# Mutations in an antibody Fv directed at a PqqD family protein

The antibody Fv covered an acidic surface of helices and adjoining loops on a PqqD family protein from the Bacteroidota/Chlorobiota group. All structures and binding effects described here were computed, not measured.

Target sequence: MAAQYTPHPDVSFTSLDESESVLLHMKTKQYYSLNETGTFIWDAFQQGATVEDIAERLTEVYDIERDDALEYVAGFFEELSSEGLVQRVDGP

Starting Fv: VH: QVQLQQSRAELARPGASVKMSCKASGYTSKFATSQWVKQRPGQALEWIGYIVLDINLIKNNQKFKDKATLTADKSSSTAYMQLSSLTSDDSAVYYCARSGRLLDYWGQGTTLTVSS VL: DIVLTQSPAILSVTPGDSVSLSCRASQSVGDRLHWYQQRSHESPRLLITYASTLASGIPSRFSGNGSGTDFTLNINSVETEDFGMYFCQQRYSSPFTFGGGTKLEIK

Predicted starting complex, target first:
Amino acid sequence: MAAQYTPHPDVSFTSLDESESVLLHMKTKQYYSLNETGTFIWDAFQQGATVEDIAERLTEVYDIERDDALEYVAGFFEELSSEGLVQRVDGP
Amino acid sequence: QVQLQQSRAELARPGASVKMSCKASGYTSKFATSQWVKQRPGQALEWIGYIVLDINLIKNNQKFKDKATLTADKSSSTAYMQLSSLTSDDSAVYYCARSGRLLDYWGQGTTLTVSS
Amino acid sequence: DIVLTQSPAILSVTPGDSVSLSCRASQSVGDRLHWYQQRSHESPRLLITYASTLASGIPSRFSGNGSGTDFTLNINSVETEDFGMYFCQQRYSSPFTFGGGTKLEIK
Repeated sequence: MAAQYTPHPDVSFTSLDESESVLLHMKTKQYYSLNETGTFIWDAFQQGATVEDIAERLTEVYDIERDDALEYVAGFFEELSSEGLVQRVDGP
Repeated sequence: QVQLQQSRAELARPGASVKMSCKASGYTSKFATSQWVKQRPGQALEWIGYIVLDINLIKNNQKFKDKATLTADKSSSTAYMQLSSLTSDDSAVYYCARSGRLLDYWGQGTTLTVSS
Repeated sequence: DIVLTQSPAILSVTPGDSVSLSCRASQSVGDRLHWYQQRSHESPRLLITYASTLASGIPSRFSGNGSGTDFTLNINSVETEDFGMYFCQQRYSSPFTFGGGTKLEIK
């Protein structure tokens, strides 16, 4: 089972346009820019999609294989977790 | 209207390298993936690999991993394929395609002829 | 590699006939099976995506069905512009292989 995450309560999301956005950690005042793919991933994540759900959607959007999509999405969330922008949820 | 323009036909010697381009113009999906396909005369299509331009995510057919190198320039919406160590078996038409949800646009093909 | 076997290799028909082309995968590809037409000296053209979804601008006489390993492309009342090669491709697992093709030719 892939690691799961929830949004960090101190992180706000601001869309710059359909293809770019910014995450701001309101306590540390650091921001993290999201490109088109990152914005797509974050939008789905805020709606409650799991890492696996998001990876599946990417296979359709990009016409890529599931393993590549899953590896990318998992890495995306691991990076955000290391930056303190999401909270990891351990579970069965 | 989306158009994919591939680079002109190439004539190369054995052992050389060539780099082909595939530029999209008009409206394209921002999530477009560039696919590359080889077709020798009278034969089936062979999938070479893909590159996702936004994130530079690359997958190669293992058959082509030492033959084809895929790169892209997102800002110009151009995908590239370099073929190295050319042999006569590399003589073919090479297609690029941009694919995404329910969309599939193909270039006109680039003919490569490898002769001594 | 997932092998796609298309049958028949050649299908000779008269305009107005209805035909079915087969594509069989060596293992399940779910619905990630796509059909292309390639007329002589042209680039491939997408006909059917995700096994059964008609691509934009494709006439309704084309249809697709199947899932898993067995897929069919149907052409209802063949027209003269339909003659050429037809390929299936799976986009489930790399390499994204193509079938060997079915040539649709005039009888």

The prefixes H: and L: mark the antibody's heavy and light chains, each numbered sequentially; target residues have no prefix. Each step applied paired mutations to the current lead, initially the starting Fv, and they were kept only where stated.

## Step 1: L to F at position H:57, S to G at position H:99

H:L57 in CDR-H2 grazed I64 and D68, while H:S99 in CDR-H3 hydrogen-bonded to D63. The mutations were predicted to impair binding severely. H:F57 packed against I64 and D68, but glycine lacked the hydroxyl for D63, and L:R32 lost E56 and T59. The added packing apparently did not compensate.

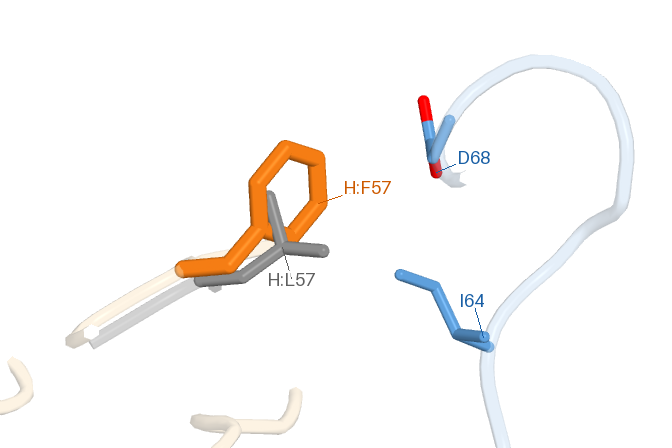
L to F at position H:57 beside I64 and D68, with the old side chain gray, the new one orange and target residues blue. Each close-up shows one of several predicted models, with close polar atoms joined by dashes; the text goes by what most predictions agree on, which may be fewer bonds.

## Step 2: F to Y at position H:31, D to R at position H:54

H:F31 in CDR-H1 lay against E36, F40, V61 and Y62. H:D54 in CDR-H2 hydrogen-bonded to T37 despite the nearby negative charge of E36. This variant came out behind in the prediction. H:R54 formed a salt bridge with E36 but gave up T37, and H:Y31 retained only V61 and Y62. These losses may have outweighed the better charge match.

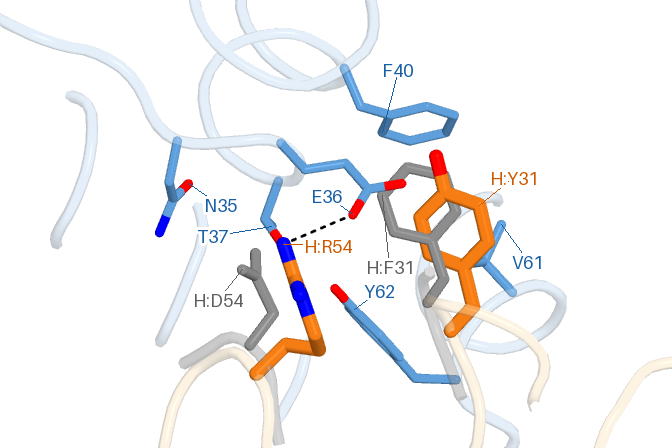
F to Y at position H:31 and D to R at position H:54, with E36, T37, F40 and Y62.

## Step 3: R to M at position L:32, Y to D at position L:92

L:R32 in CDR-L1 formed a salt bridge with E56 and a hydrogen bond with T59; L:Y92 in CDR-L3 brushed E65 and R66. The pair was predicted to be damaging. Neither replacement held a stable contact, and removing a positive charge while adding a negative one probably suited this acidic surface poorly.

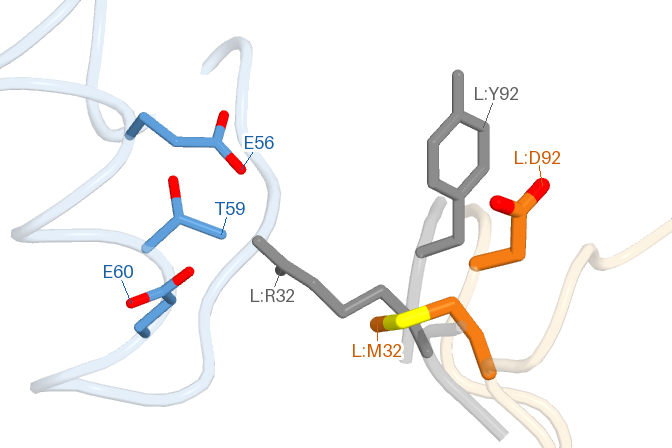
R to M at position L:32 and Y to D at position L:92, with E56, T59 and E60.

## Step 4: K to T at position H:30, F to Q at position H:31

In CDR-H1, H:K30 rested against E36, and H:F31 against E36, F40, V61 and Y62. The mutations were predicted to improve binding, and the variant became the current lead. H:T30 hydrogen-bonded to E36 through backbone and side chain, while H:Q31 bonded to the E36 backbone and still packed on Y62. Hydrogen bonding seemed to suit this polar edge, although neither mutation could be credited alone.

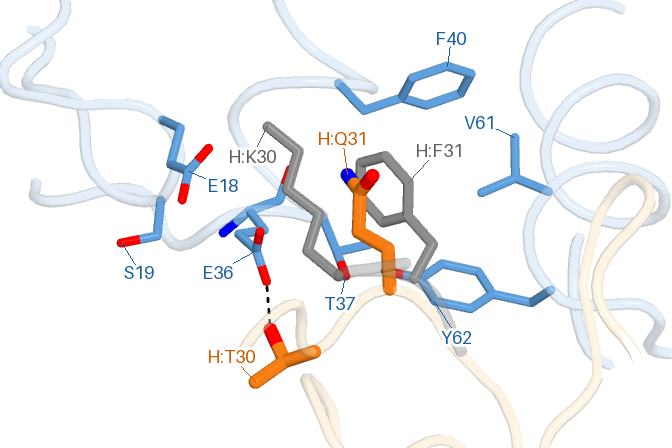
K to T at position H:30 and F to Q at position H:31, near E36, F40 and Y62.

## Step 5: I to Y at position H:55, S to H at position L:94

H:I55 in CDR-H2 nestled against T37 and Y72, and the backbone of L:S94 in CDR-L3 hydrogen-bonded to E65. The variant fell far behind in the prediction. No reliable complex was obtained; either ring might have crowded its site.

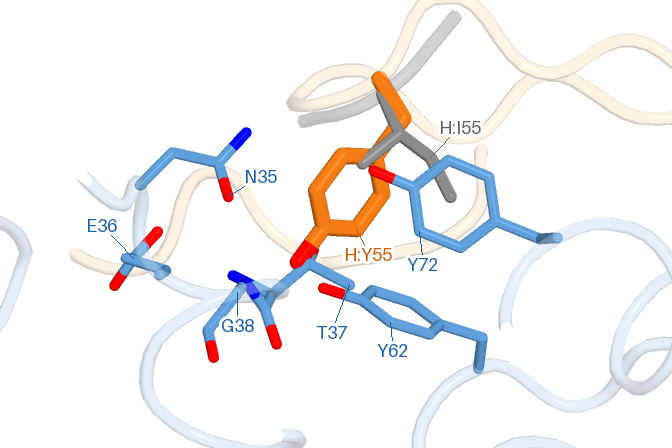
I to Y at position H:55, overlaid on the lead's pose near T37 and Y72.

## Step 6: D to E at position H:54, R to K at position L:91

H:D54 hydrogen-bonded to N35 and T37, while L:R91 in CDR-L3 formed a salt bridge with D63. The mutations were predicted to be tolerated, with no clear gain, and the lead stood. H:E54 kept T37 and reached Y62, and L:K91 preserved the bridge, as expected of charge-conserving changes. New L:Y50 contacts with E60 and D63 may have offset losses in CDR-H3.

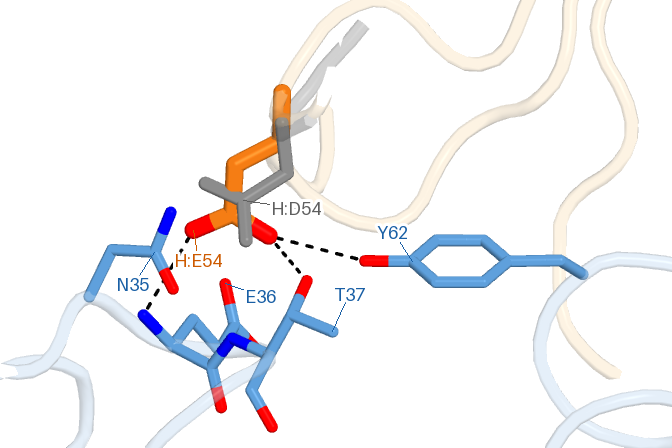
D to E at position H:54, with N35, E36, T37 and Y62.

## Step 7: S to D at position H:29, F to N at position L:96

H:S29 in CDR-H1 only skimmed E36, whereas L:F96 in CDR-L3 packed against I64 and E65. Binding was predicted to be strongly impaired. H:D29 placed a like charge near E36, and the smaller, polar L:N96 no longer covered I64. Repulsion and lost nonpolar packing were both plausible causes.

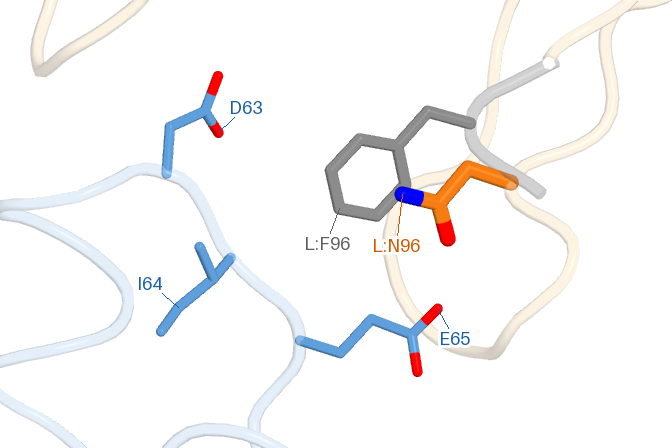
F to N at position L:96, with D63, I64 and E65.

## Step 8: Y to L at position H:50, R to Y at position L:32

H:Y50 in CDR-H2 packed on I64 and hydrogen-bonded to D68 and the E65 backbone; L:R32 engaged E56 and T59. The mutations were predicted to be highly damaging. The binding mode became uncertain, perhaps because leucine lacked the hydroxyl and tyrosine the charge that those contacts used.

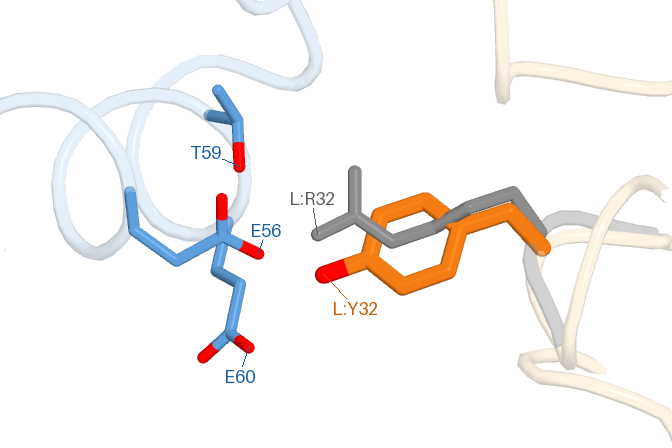
R to Y at position L:32, overlaid on the lead's pose near E56, T59 and E60.

## Step 9: I to R at position H:55, L to F at position H:57

Within CDR-H2, H:I55 contacted T37 and Y72, and H:L57 now leaned on D68. The prediction placed this variant far behind, with no dependable docking geometry. A long, charged arginine may have fitted the isoleucine's site poorly, but H:F57 could also have contributed.

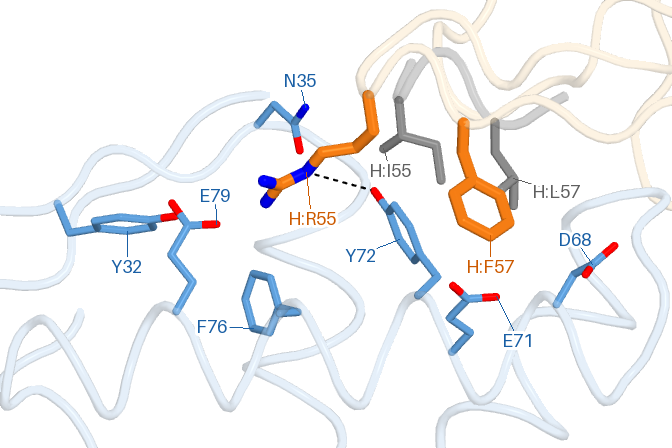
I to R at position H:55 and L to F at position H:57, near D68 and Y72.

## Step 10: S to D at position H:29, R to Q at position L:32

H:S29 lay at the fringe of E36, and L:R32 bonded to E56 and T59. The pair was predicted to impair binding. Neither new residue engaged the target consistently. As with methionine in step 3, a neutral side chain could not replace the salt bridge, which probably mattered.

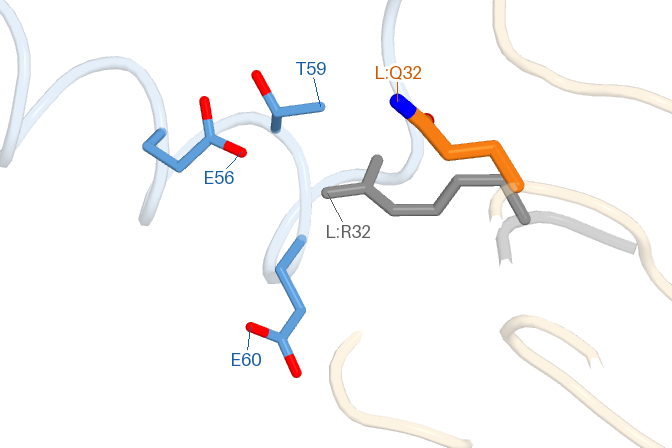
R to Q at position L:32, with E56, T59 and E60.

## Step 11: I to L at position H:55, L to F at position H:57

H:I55 sat against T37 and Y72, and H:L57 against D68. The variant came out far behind in the prediction and could not be placed reliably. Since H:F57 had allowed a defined complex in step 1, the isoleucine's exact branching may have mattered, although no variant isolated it.

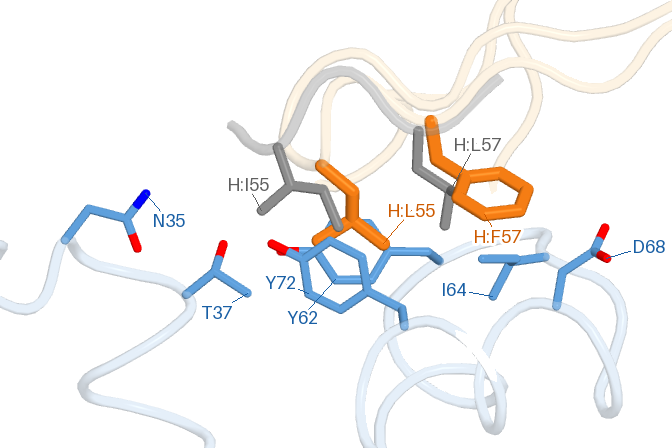
I to L at position H:55 and L to F at position H:57, near T37, D68 and Y72.

## Step 12: S to P at position H:99, Y to R at position L:92

H:S99 packed against D63, and L:Y92 made glancing contact with E65. These mutations were predicted to be damaging. Both contacts persisted, with no salt bridge from L:R92, but H:R101 lost its backbone bond to E60. Proline may have distorted CDR-H3, though that bond had also vanished in the tolerated step 6.

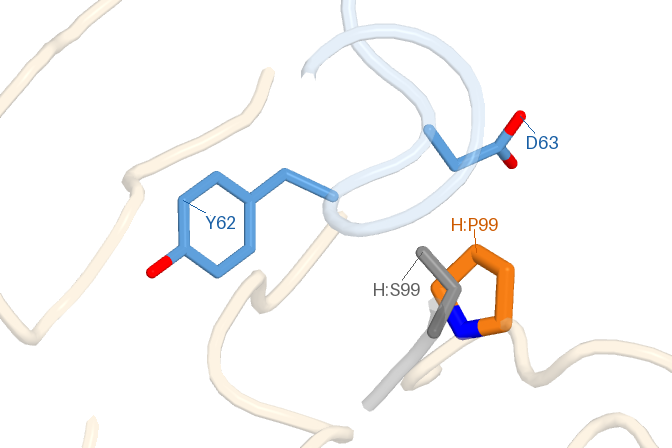
S to P at position H:99, with Y62 and D63.

## Step 13: Y to R at position H:50, G to V at position H:100

H:Y50 contacted I64, E65 and D68, while H:G100 in CDR-H3 ran lightly along E60 to D63. The pair was predicted to impair binding greatly. H:R50 gained salt bridges with E65 and D68, yet H:V100 made no lasting contact and its neighbours lost contacts with D63 and E60. The loop may have needed glycine's small size or flexibility.

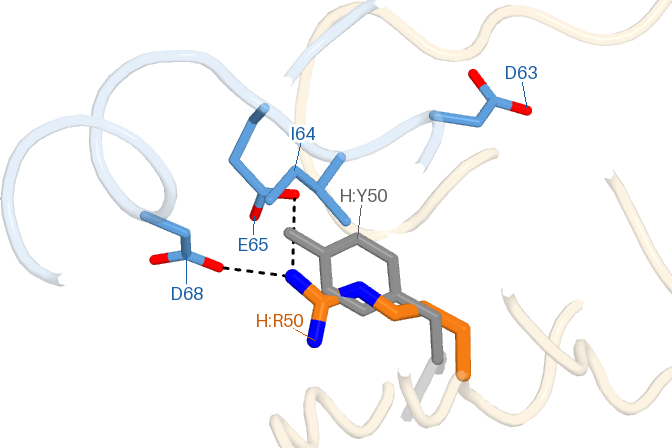
Y to R at position H:50, with I64, E65 and D68.

## Step 14: Q to Y at position H:31, R to Y at position H:101

H:Q31 contacted E36 and Y62, and H:R101 in CDR-H3 made backbone-to-backbone hydrogen bonds with E60 and V61. The mutations were predicted to be severely damaging. No convincing complex emerged, leaving the cause unresolved, although H:Y31 had also accompanied a setback in step 2.

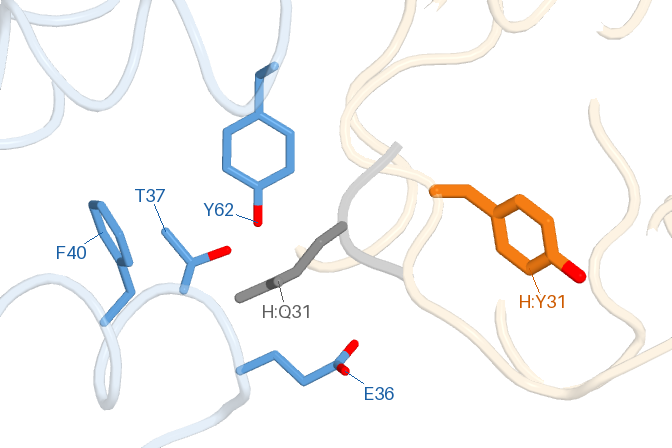
Q to Y at position H:31, overlaid on the lead's pose near E36, F40 and Y62.

## Step 15: Q to E at position H:35, I to W at position H:58

H:Q35 in CDR-H1 and H:I58 in CDR-H2 lay just within reach of D63 and D68, respectively. This variant trailed far behind in the prediction. H:W58 found no stable partner, and H:E35 brought a negative charge close to D63. Repulsion there may have loosened the CDR-H3 contacts with D63 and E60, which were lost.

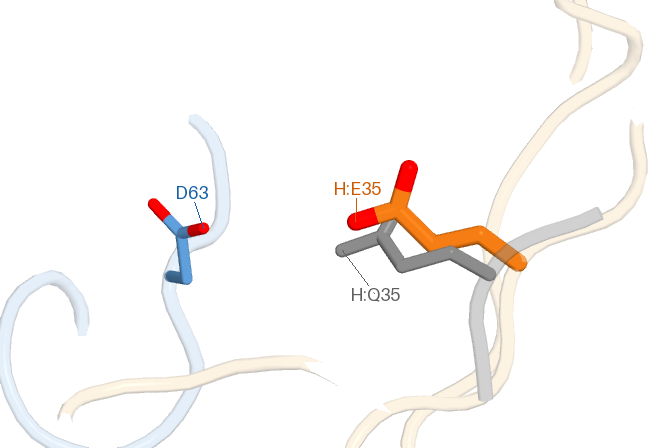
Q to E at position H:35, beside D63.

## Step 16: R to N at position H:101, R to K at position L:91

H:R101 bonded to E60 and V61 through its backbone, and L:R91 paired with D63. The mutations were predicted to be advantageous, and the variant became the current lead. Both replacements preserved these interactions, while L:Y50 in CDR-L2 gained packing on E60 and a hydrogen bond to D63. Those gains had also accompanied L:K91 in step 6, so lysine may have made room for them, this time with the CDR-H3 contacts intact.

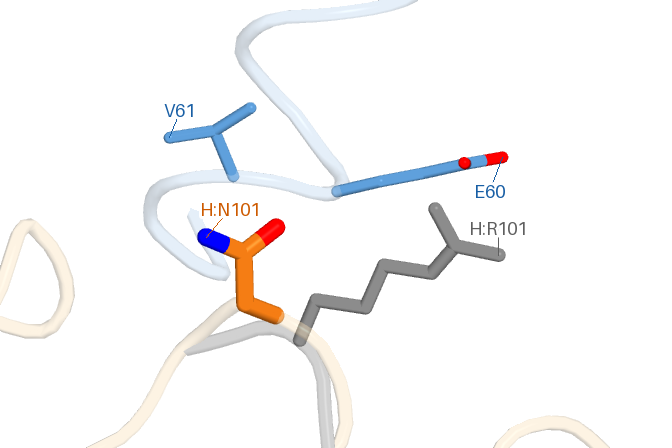
R to N at position H:101, with E60 and V61.

## Step 17: K to H at position H:59, S to K at position L:94

H:K59 in CDR-H2 formed salt bridges with E65 and D68, and the L:S94 backbone bonded to E65. The pair was predicted to impair binding sharply, and the model gave no trustworthy arrangement. Shorter, mostly neutral histidine probably could not sustain the bridges, and L:94 may have lacked room for a larger residue, as in step 5.

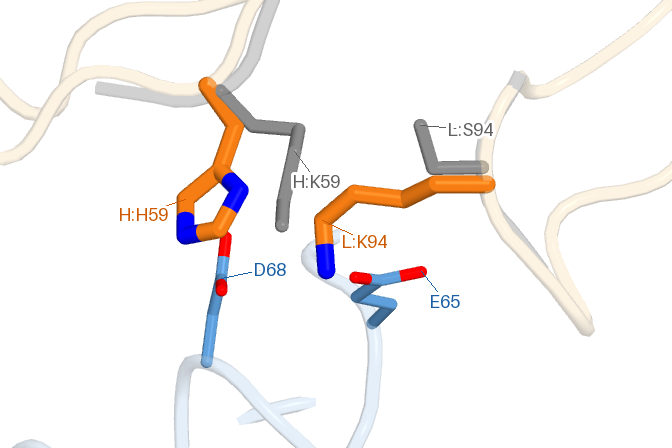
K to H at position H:59 and S to K at position L:94, overlaid on the lead's pose near E65 and D68.

## The resulting design and the target's preferences

The best design, from step 16, carried H:T30, H:Q31, H:N101 and L:K91. It came out far ahead of the starting Fv in the prediction, with a confidently modelled interface.

Final Fv: VH: QVQLQQSRAELARPGASVKMSCKASGYTSTQATSQWVKQRPGQALEWIGYIVLDINLIKNNQKFKDKATLTADKSSSTAYMQLSSLTSDDSAVYYCARSGNLLDYWGQGTTLTVSS VL: DIVLTQSPAILSVTPGDSVSLSCRASQSVGDRLHWYQQRSHESPRLLITYASTLASGIPSRFSGNGSGTDFTLNINSVETEDFGMYFCQQKYSSPFTFGGGTKLEIK

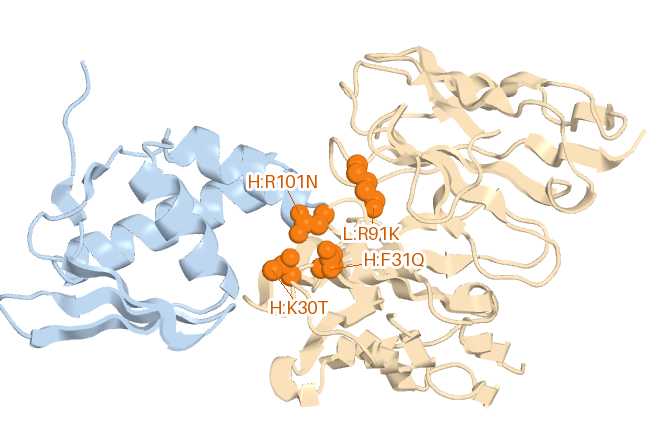
The final complex, with the target pale blue, the binder pale orange and side chains differing from the start as orange spheres.

The predictions favored positive charges at specific acidic sites: L:R32 for E56 and E60, L:K91 for D63, and H:K59 for E65 and D68. They also favored H:Y50 and L:F96 over I64, H:I55 against T37 and Y72, and a small H:S99 and H:G100 beside D63, followed by H:N101 bonding backbone to backbone. Near E36 and T37, neutral polar residues at H:30 and H:31 and a hydrogen-bonding carboxylate at H:54 fared well.

Because the mutations came in pairs, these assignments remained inferences. Variants fared poorly in the predictions when they added acidic residues at H:29, H:35 or L:92, neutralized L:32 or H:59, enlarged H:57 or L:94, or replaced H:I55. Even on this acidic target, a new salt bridge did not rescue a variant that lost established hydrogen bonds and packing.